# Mutating a minibinder against Stage VI sporulation protein F

The target is Stage VI sporulation protein F from the Terrabacteria group, possibly just one domain of it. Its binding site is mostly helical and mixes hydrophobic and charged side chains. The binder has 90 residues and three helices.

Target: MNLNKVMNFISENNIQPDAVFALVEKVRYMDLNDEASIRQVIKDVSVLAGKNLDKAEENKLVRDIMTNGVNENIFNSFNKK

Starting binder: NEEEEEELEEILKLAILESFAEVYEVFKEKFGPEEAQEFLLIFIIMIILMVVKVLNKSGSPTLNAKEVKEIIKELKKKKKKMIKAIKSLN

The two are predicted to dock like this:
């Protein structure tokens, strides 16, 4: 277990593992094939990360996640500005 | 037993966090801290969805050592694919 990388991730981004895992408990009972559920996850994570998304940004993330899922393909949809 | 199950769940949650922290570090090393910060939201979403996916995929309300071993094997495979994908970006 490489705890140094975890500690760097936490300290650089002010992310609390407990907050992430509390959200996991909420999300595990959602239907993740449902767009509304994915949209709610994005909103909850935005709050956790201290990020503000407008509606267009939110819609893009919903589409990217539902198209690519949780795997390396998410990086294939990475759009440069 | 309950104590063993709780330890297995904690091991799994930490393994997922460590794997994505490693992927994040590779992304940051390639593109710099500012670009990595812009992608942070996606990394956190992926952590949450991965944990949920693996906890729900067991088909059991409790984890056992065999399930955790299989999940960690798949997690390492996904980590390697993600790192390779990041290194392929321009």
């Amino acid at each position: 277990m490489n705890l140094n990388k975890v500690m760097n991730f936490i300290s650089e981004n002010n992310i609390q593992p407990d907050a992430v895992f509390a959200l996991v408990e909420k999300v595990r009972y959602m239907d993740l094939n449902d767009e509304a559920s994915i949209r709610q996850v994005i909103k909850d994570v935005s709050v956790l990360a201290g990020k503000n998304l407008d509606k267009a940004e939110e819609n893009k993330l919903v589409r990217d996640i539902m198209t690519n899922g949780v795997n390396e393909n998410i990086f294939n949809s990475f759009n440069k500005k | 037993n309950e104590e063993e199950e709780e330890e297995l769940e904690e091991i799994l949650k930490l393994a997922i966090l460590e794997s994505f922290a490693e992927v994040y570090e590779v992304f940051k090393e390639k593109f710099g801290p500012e670009e990595a910060q812009e992608f942070l939201l996606i990394f956190i979403i992926m952590i949450i969805l991965m944990v949920v996916k693996v906890l729900n995929k067991s088909g059991s309300p409790t984890l056992n050592a065999k399930e955790v071993k299989e999940i960690i094997k798949e997690l390492k495979k996904k980590k390697k694919k993600m790192i390779k994908a990041i290194k392929s970006l321009n």

All structures and effects on binding here come from prediction, not from laboratory measurement. Each variant is built on and compared with the baseline, the best design so far. Mutated residues are always the binder's, and the partners they touch are the target's.

## L40S and A85Y

Binder Leu40 packs on target Phe9 and Asn13, while Ala85 only grazes Glu72 and Phe75. The variant ranks about level with the baseline and is set aside. Ser40 nearly loses Phe9, and Tyr85 reaches Phe75 and Asn79, so a loss and a gain may cancel.

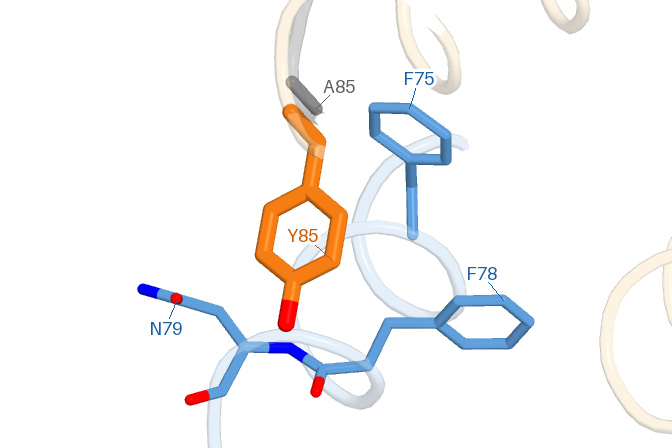
A85Y near target Phe75, Phe78 and Asn79, with the old binder overlaid on the new pose (old side chain gray, new orange, target blue). In every panel, a dashed line is a polar contact in that particular model; the description keeps to bonds found in a majority of the models.

## E18M and L40I

Binder Glu18 touches target Met1, Asn2 and Val6 and hydrogen-bonds to the Asn2 backbone; Leu40 lies against Phe9 and Asn13. Predicted binding hardly changes, so the baseline stays. Met18 keeps the packing without the hydrogen bond, and Ile40 adds Lys51 to leucine's partners.

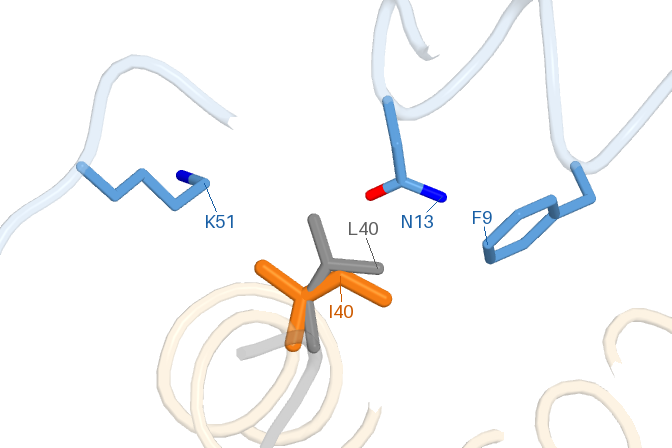
L40I with target Phe9, Asn13 and Lys51.

## K13W, L40Y and M82R

Binder Lys13 rests on target Phe21, Leu40 on Phe9 and Asn13, and Met82 on Asn71, Glu72 and Phe75. Together the mutations are predicted to impair binding and are dropped. Trp13 spreads onto Val20 and Val24, while Tyr40 and Arg82 hydrogen-bond to the Phe9 and Val70 backbones. These added contacts leave the decline unexplained.

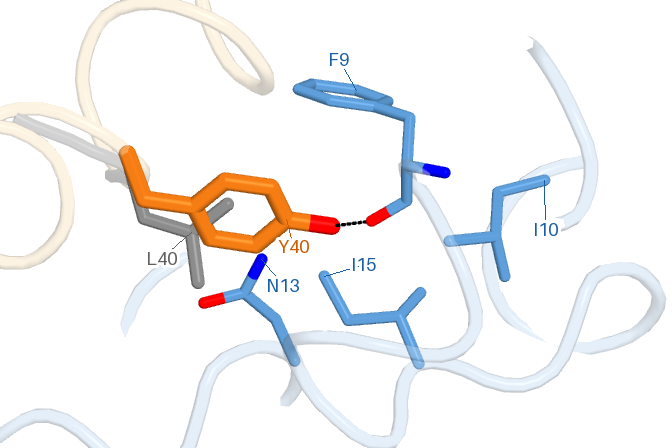
L40Y among target Phe9, Ile10, Asn13 and Ile15.

## S60V

Binder Ser60 sits in a loop without steady target contact. Valine leaves the ranking essentially unchanged and is not kept. Val60 hydrogen-bonds to target Arg28 through its backbone, which needs no particular side chain.

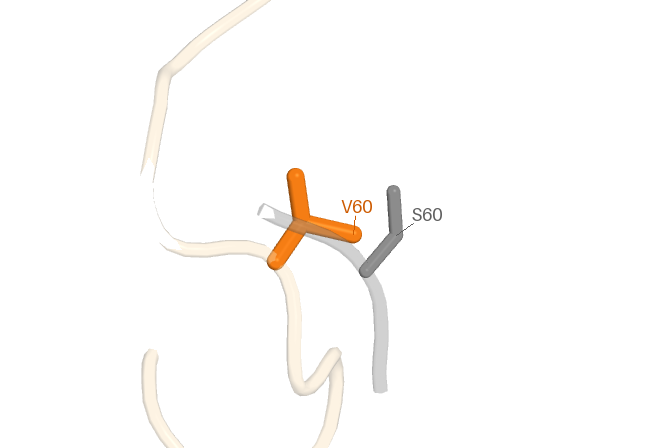
S60V, with no target residue near enough to be drawn.

## L17M

Leu17, in the binder's first helix, packs on target Val6, Phe9, Pro17 and Phe21. The mutation is predicted to improve binding and becomes the baseline. Met17 keeps Phe9 and Pro17 but trades the others for Ile10 and Ile15. Its flexible, unbranched chain probably reaches further into this hydrophobic pocket.

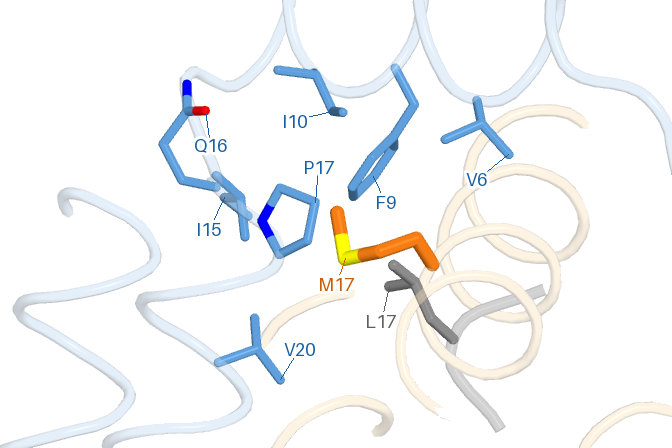
L17M with target Val6, Phe9, Ile10, Ile15, Pro17 and Val20.

## F39G

Phe39, in the binder's second helix, touches target Phe75 and Asn79. The variant ranks much the same, and the baseline holds. Gly39 only brushes Phe75 and Phe78, suggesting that the ring contributes little in this design.

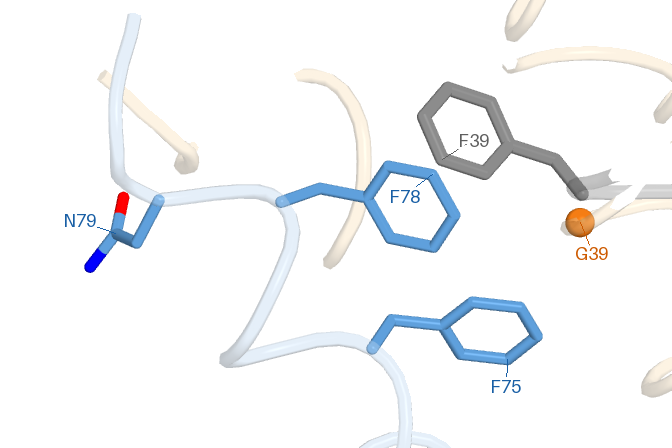
F39G beside target Phe75, Phe78 and Asn79.

## A21D, E38W and L89V

Binder Ala21 packs on target Lys5 and Phe9, Glu38 skims Lys51 and Phe78, and Leu89 touches Phe75. This set ranks worse and is discarded. Asp21 shifts to Met1 and Val6, Trp38 covers Lys51, Leu53, Glu57 and Phe78, and Val89 moves to Asn79. Placing a charge on a hydrophobic surface at position 21 may be costly, though it is not tested alone.

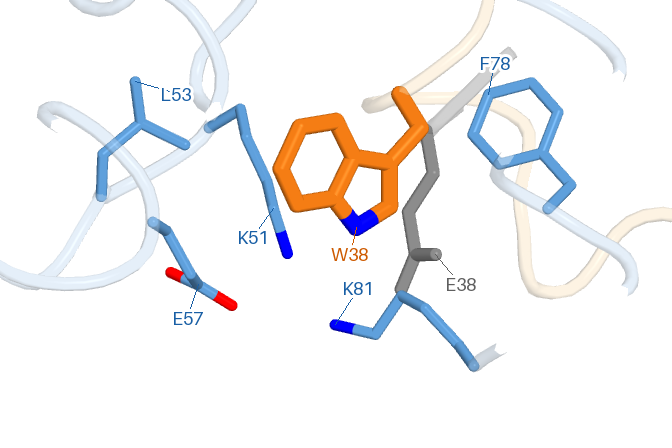
E38W with target Lys51, Leu53, Glu57 and Phe78.

## L40R

Binder Leu40 now packs only on target Phe9. Arginine is predicted to impair binding, so leucine stays. Arg40 leaves Phe9 and hydrogen-bonds to the Ala49 backbone, while binder Met17 loses Ile15. Variants with serine or isoleucine here hold level and the one with tyrosine falls, so large polar side chains may fit poorly.

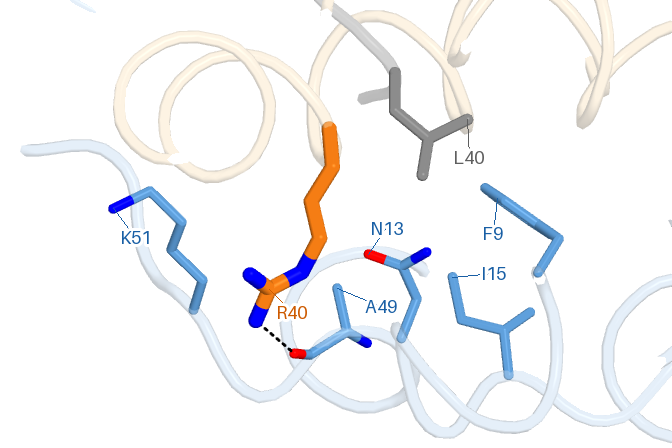
L40R with target Phe9, Asn13, Ile15, Ala49 and Lys51.

## M46K and V52A

In the second helix, binder Met46 touches target Val70 and Asn71, and Val52 touches Val24, Val27 and Arg28. The pair ranks better, and both enter the baseline. Lys46 forms a salt bridge with Asp64 and hydrogen-bonds to Ser77 and the Ile74 backbone, while Ala52 retains Val27 and Arg28. Lysine may suit these polar partners, and alanine may let the helix settle closer, but their effects cannot be separated.

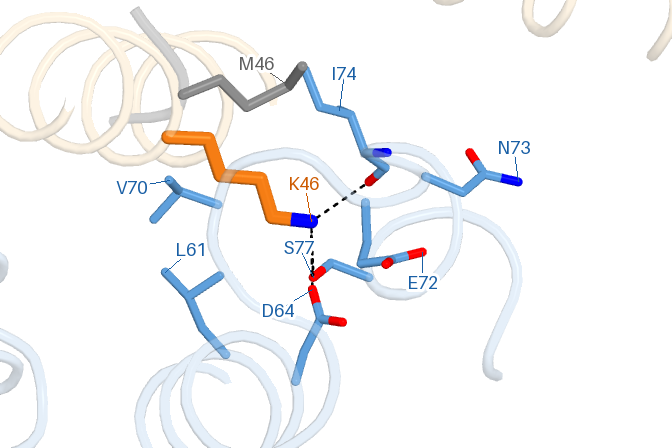
M46K with target Asp64, Val70, Ile74 and Ser77.

## M17Q and F39L

Binder Met17 now contacts target Val6, Phe9, Ile10, Ile15, Pro17 and Val20, and Phe39 lies on Phe78. Predicted binding is about unchanged, and neither mutation is adopted. Leu39 keeps Phe78. Gln17 retains Ile10 and Pro17 and hydrogen-bonds to the Ile15 backbone, perhaps offsetting its lost packing. Like methionine, it is long and unbranched near the backbone.

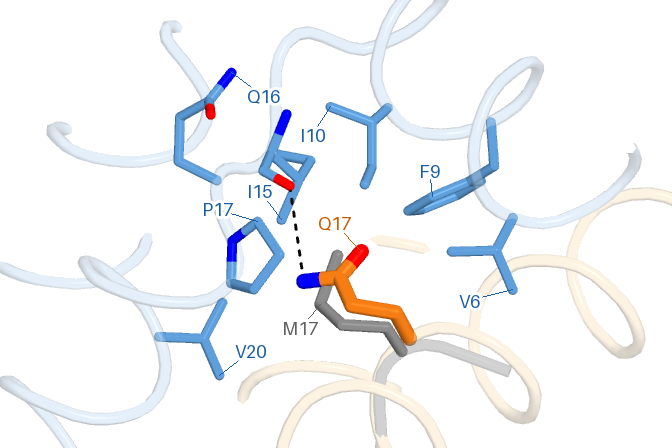
M17Q with target Val6, Phe9, Ile10, Ile15, Pro17 and Val20.

## Y24F, F39Y and I48V

Binder Tyr24 packs on target Phe9, Glu12 and Asn13, Phe39 on Phe78, and Ile48 on Val20, Leu23, Val24 and Val27. The combination is predicted to improve binding and is carried forward. Phe24 keeps the same partners, Tyr39 adds packing and a hydrogen bond with Lys80, and Val48 retains only Val24 and Val27. The new hydroxyl bond is a plausible contributor, although no mutation is isolated.

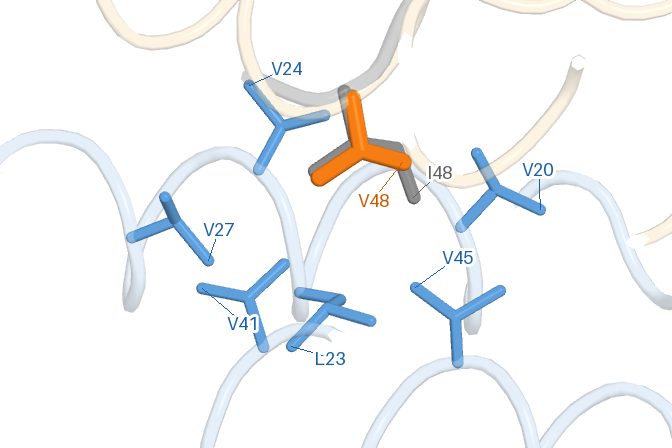
I48V with target Val20, Leu23, Val24 and Val27.

## K53R

Binder Lys53 packs on target Val70 and hydrogen-bonds to its backbone. Arginine makes little difference to the ranking, and lysine remains. Arg53 keeps the packing but loses the bond, which therefore seems dispensable.

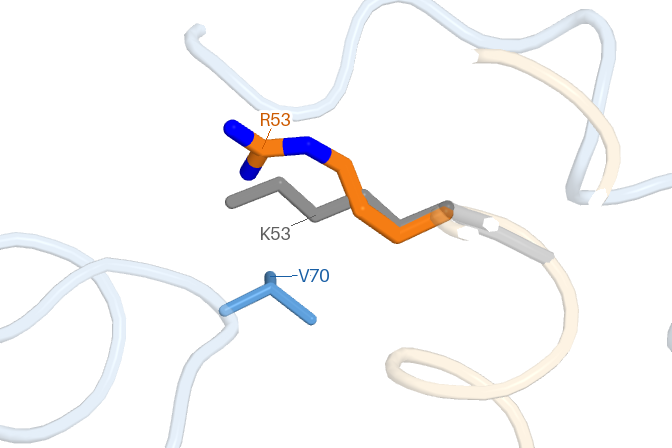
K53R beside target Val70.

## L14M, E25D and K78F

Binder Leu14 touches target Met1 and Leu3, Glu25 sits near the like-charged Glu12, and Lys78 packs on Phe75 and forms a salt bridge with Glu72. The variant ranks worse and is not retained. Met14 exchanges Leu3 for Val6, and Asp25 pairs with Lys5. Phe78 of the binder touches target Asn71 and Glu72, but gives up the salt bridge and Phe75, a possible cause of the decline.

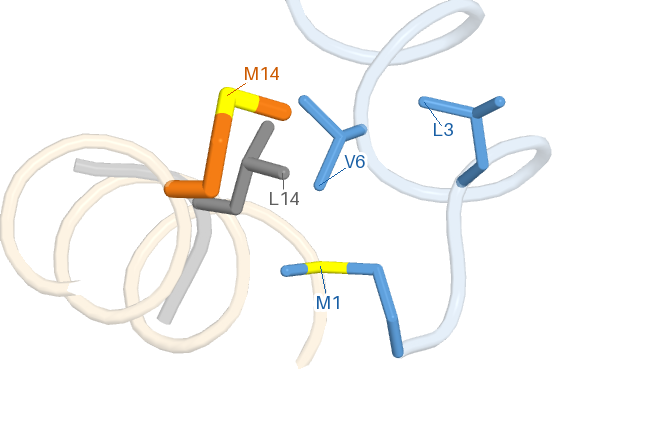
L14M with target Met1, Leu3 and Val6.

## L55V and L63A

Binder Leu55 packs on target Arg28 and bonds to it through the backbone, while loop residue Leu63 grazes Phe21. These mutations are predicted to impair binding severely, and the baseline stands. Val55 still touches Arg28, and Ala63 has no steady contact. Binder positions 55, 56 and 60 all lose hydrogen bonds to Arg28, although Gly59 gains one. Valine's poor helix propensity or lost support from Leu63 may reshape the helix end and loop.

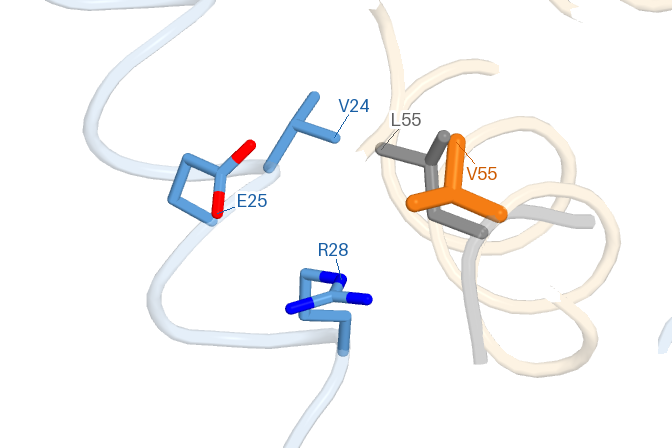
L55V with target Val24, Glu25 and Arg28.

## L14M, I45V and M82V

Binder Leu14 contacts target Met1 and Leu3, Ile45 contacts Ile42, Val45 and Leu61, and Met82 contacts Phe75 and Phe78. The result ranks alongside the baseline without replacing it. Both valines keep their predecessors' partners, and Met14 again moves to Val6. This suggests that L14M alone does not explain the earlier decline.

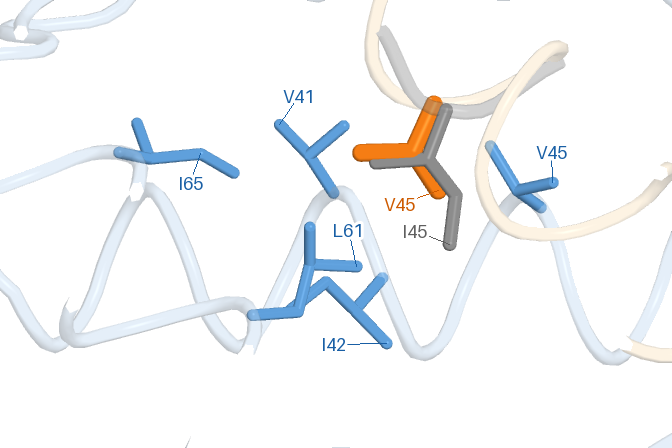
I45V with target Ile42, Val45 and Leu61.

## E38I and L41W

Binder Glu38 packs on target Leu53 near the like-charged Glu57, and Leu41 touches Val45, Lys51, Asn52 and Leu53. The pair ranks worse and is dropped. Ile38 barely reaches Glu57, while Trp41 extends to Ile42, Glu57 and Leu61 and hydrogen-bonds to Ser46. Binder Gln37 loses its bond to Lys51, so the large ring may displace its neighbours. However, both variants that replace Glu38 rank worse, so that change could also matter.

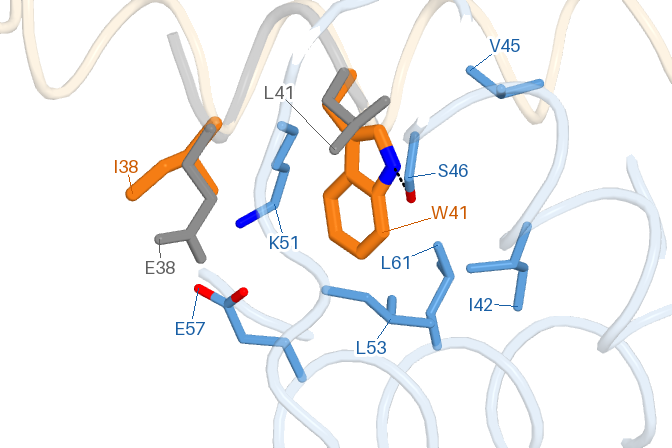
L41W and E38I with target Ile42, Val45, Ser46, Lys51, Leu53, Glu57 and Leu61.

## Y39E and V51L

Binder Tyr39 packs on target Phe78 and Lys80 and hydrogen-bonds to the latter; Val51 touches Val24. Predicted binding is impaired, and neither mutation is kept. Glu39 holds Phe78 but loses Lys80 despite its complementary charge, and Leu51 gains no new partner. Since glycine and leucine are tolerated at 39 in earlier baselines, the added charge or the bulk at 51 may matter as much as the lost ring.

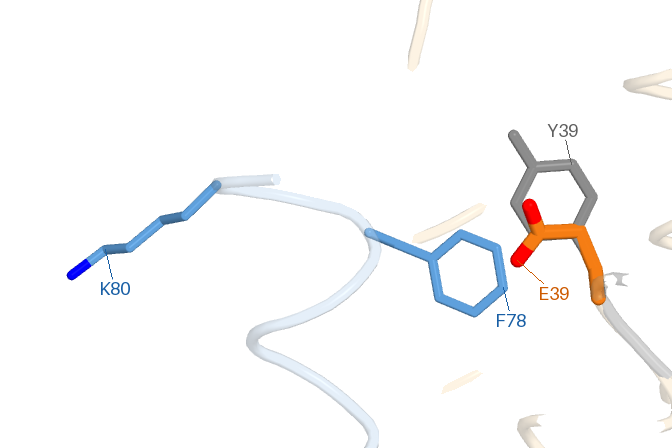
Y39E with target Phe78 and Lys80.

## What the predictions favor

The best design carries L17M, Y24F, F39Y, M46K, I48V and V52A. It ranks far better than the start, and its predicted interface is confident.

Final binder: NEEEEEELEEILKLAIMESFAEVFEVFKEKFGPEEAQEYLLIFIIKIVLMVAKVLNKSGSPTLNAKEVKEIIKELKKKKKKMIKAIKSLN

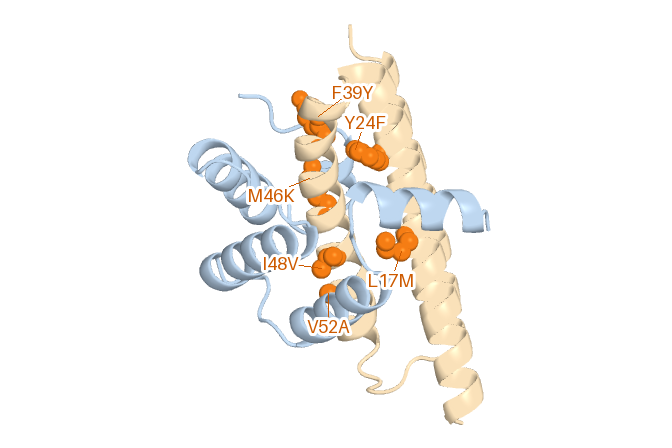
The final complex, with the target pale blue, the binder pale orange and the changed side chains as orange spheres.

The predictions favor a largely hydrophobic interface with polar contacts around it. In the binder's first helix, position 17 prefers a long, flexible side chain near target Phe9, Ile15 and Pro17; methionine is the only mutation that improves the ranking alone. Ala21 and Phe24 also cover target Phe9.

In the second helix, medium aliphatic residues at 41 and 45 meet target Val45 and its neighbours, and small ones at 48 and 52 face Val27. Lysine at 46 bonds to the target's Ile74 backbone, although its Asp64 salt bridge is absent from the final model. Tyrosine at 39 reaches target Lys80. In the third helix, binder Lys78 pairs with target Glu72, and hydrophobic residues at 82 and 86 rest on target Phe78.

The predictions disfavor arginine at 40. With less certainty, because the mutations come in groups, they disfavor tyrosine at 40, tryptophan at 41, acids at 21 and 39, and replacing Glu38 or Lys78. Above all, they favor preserving binder Leu55 and Leu63, along with the helix end and loop that hold target Arg28.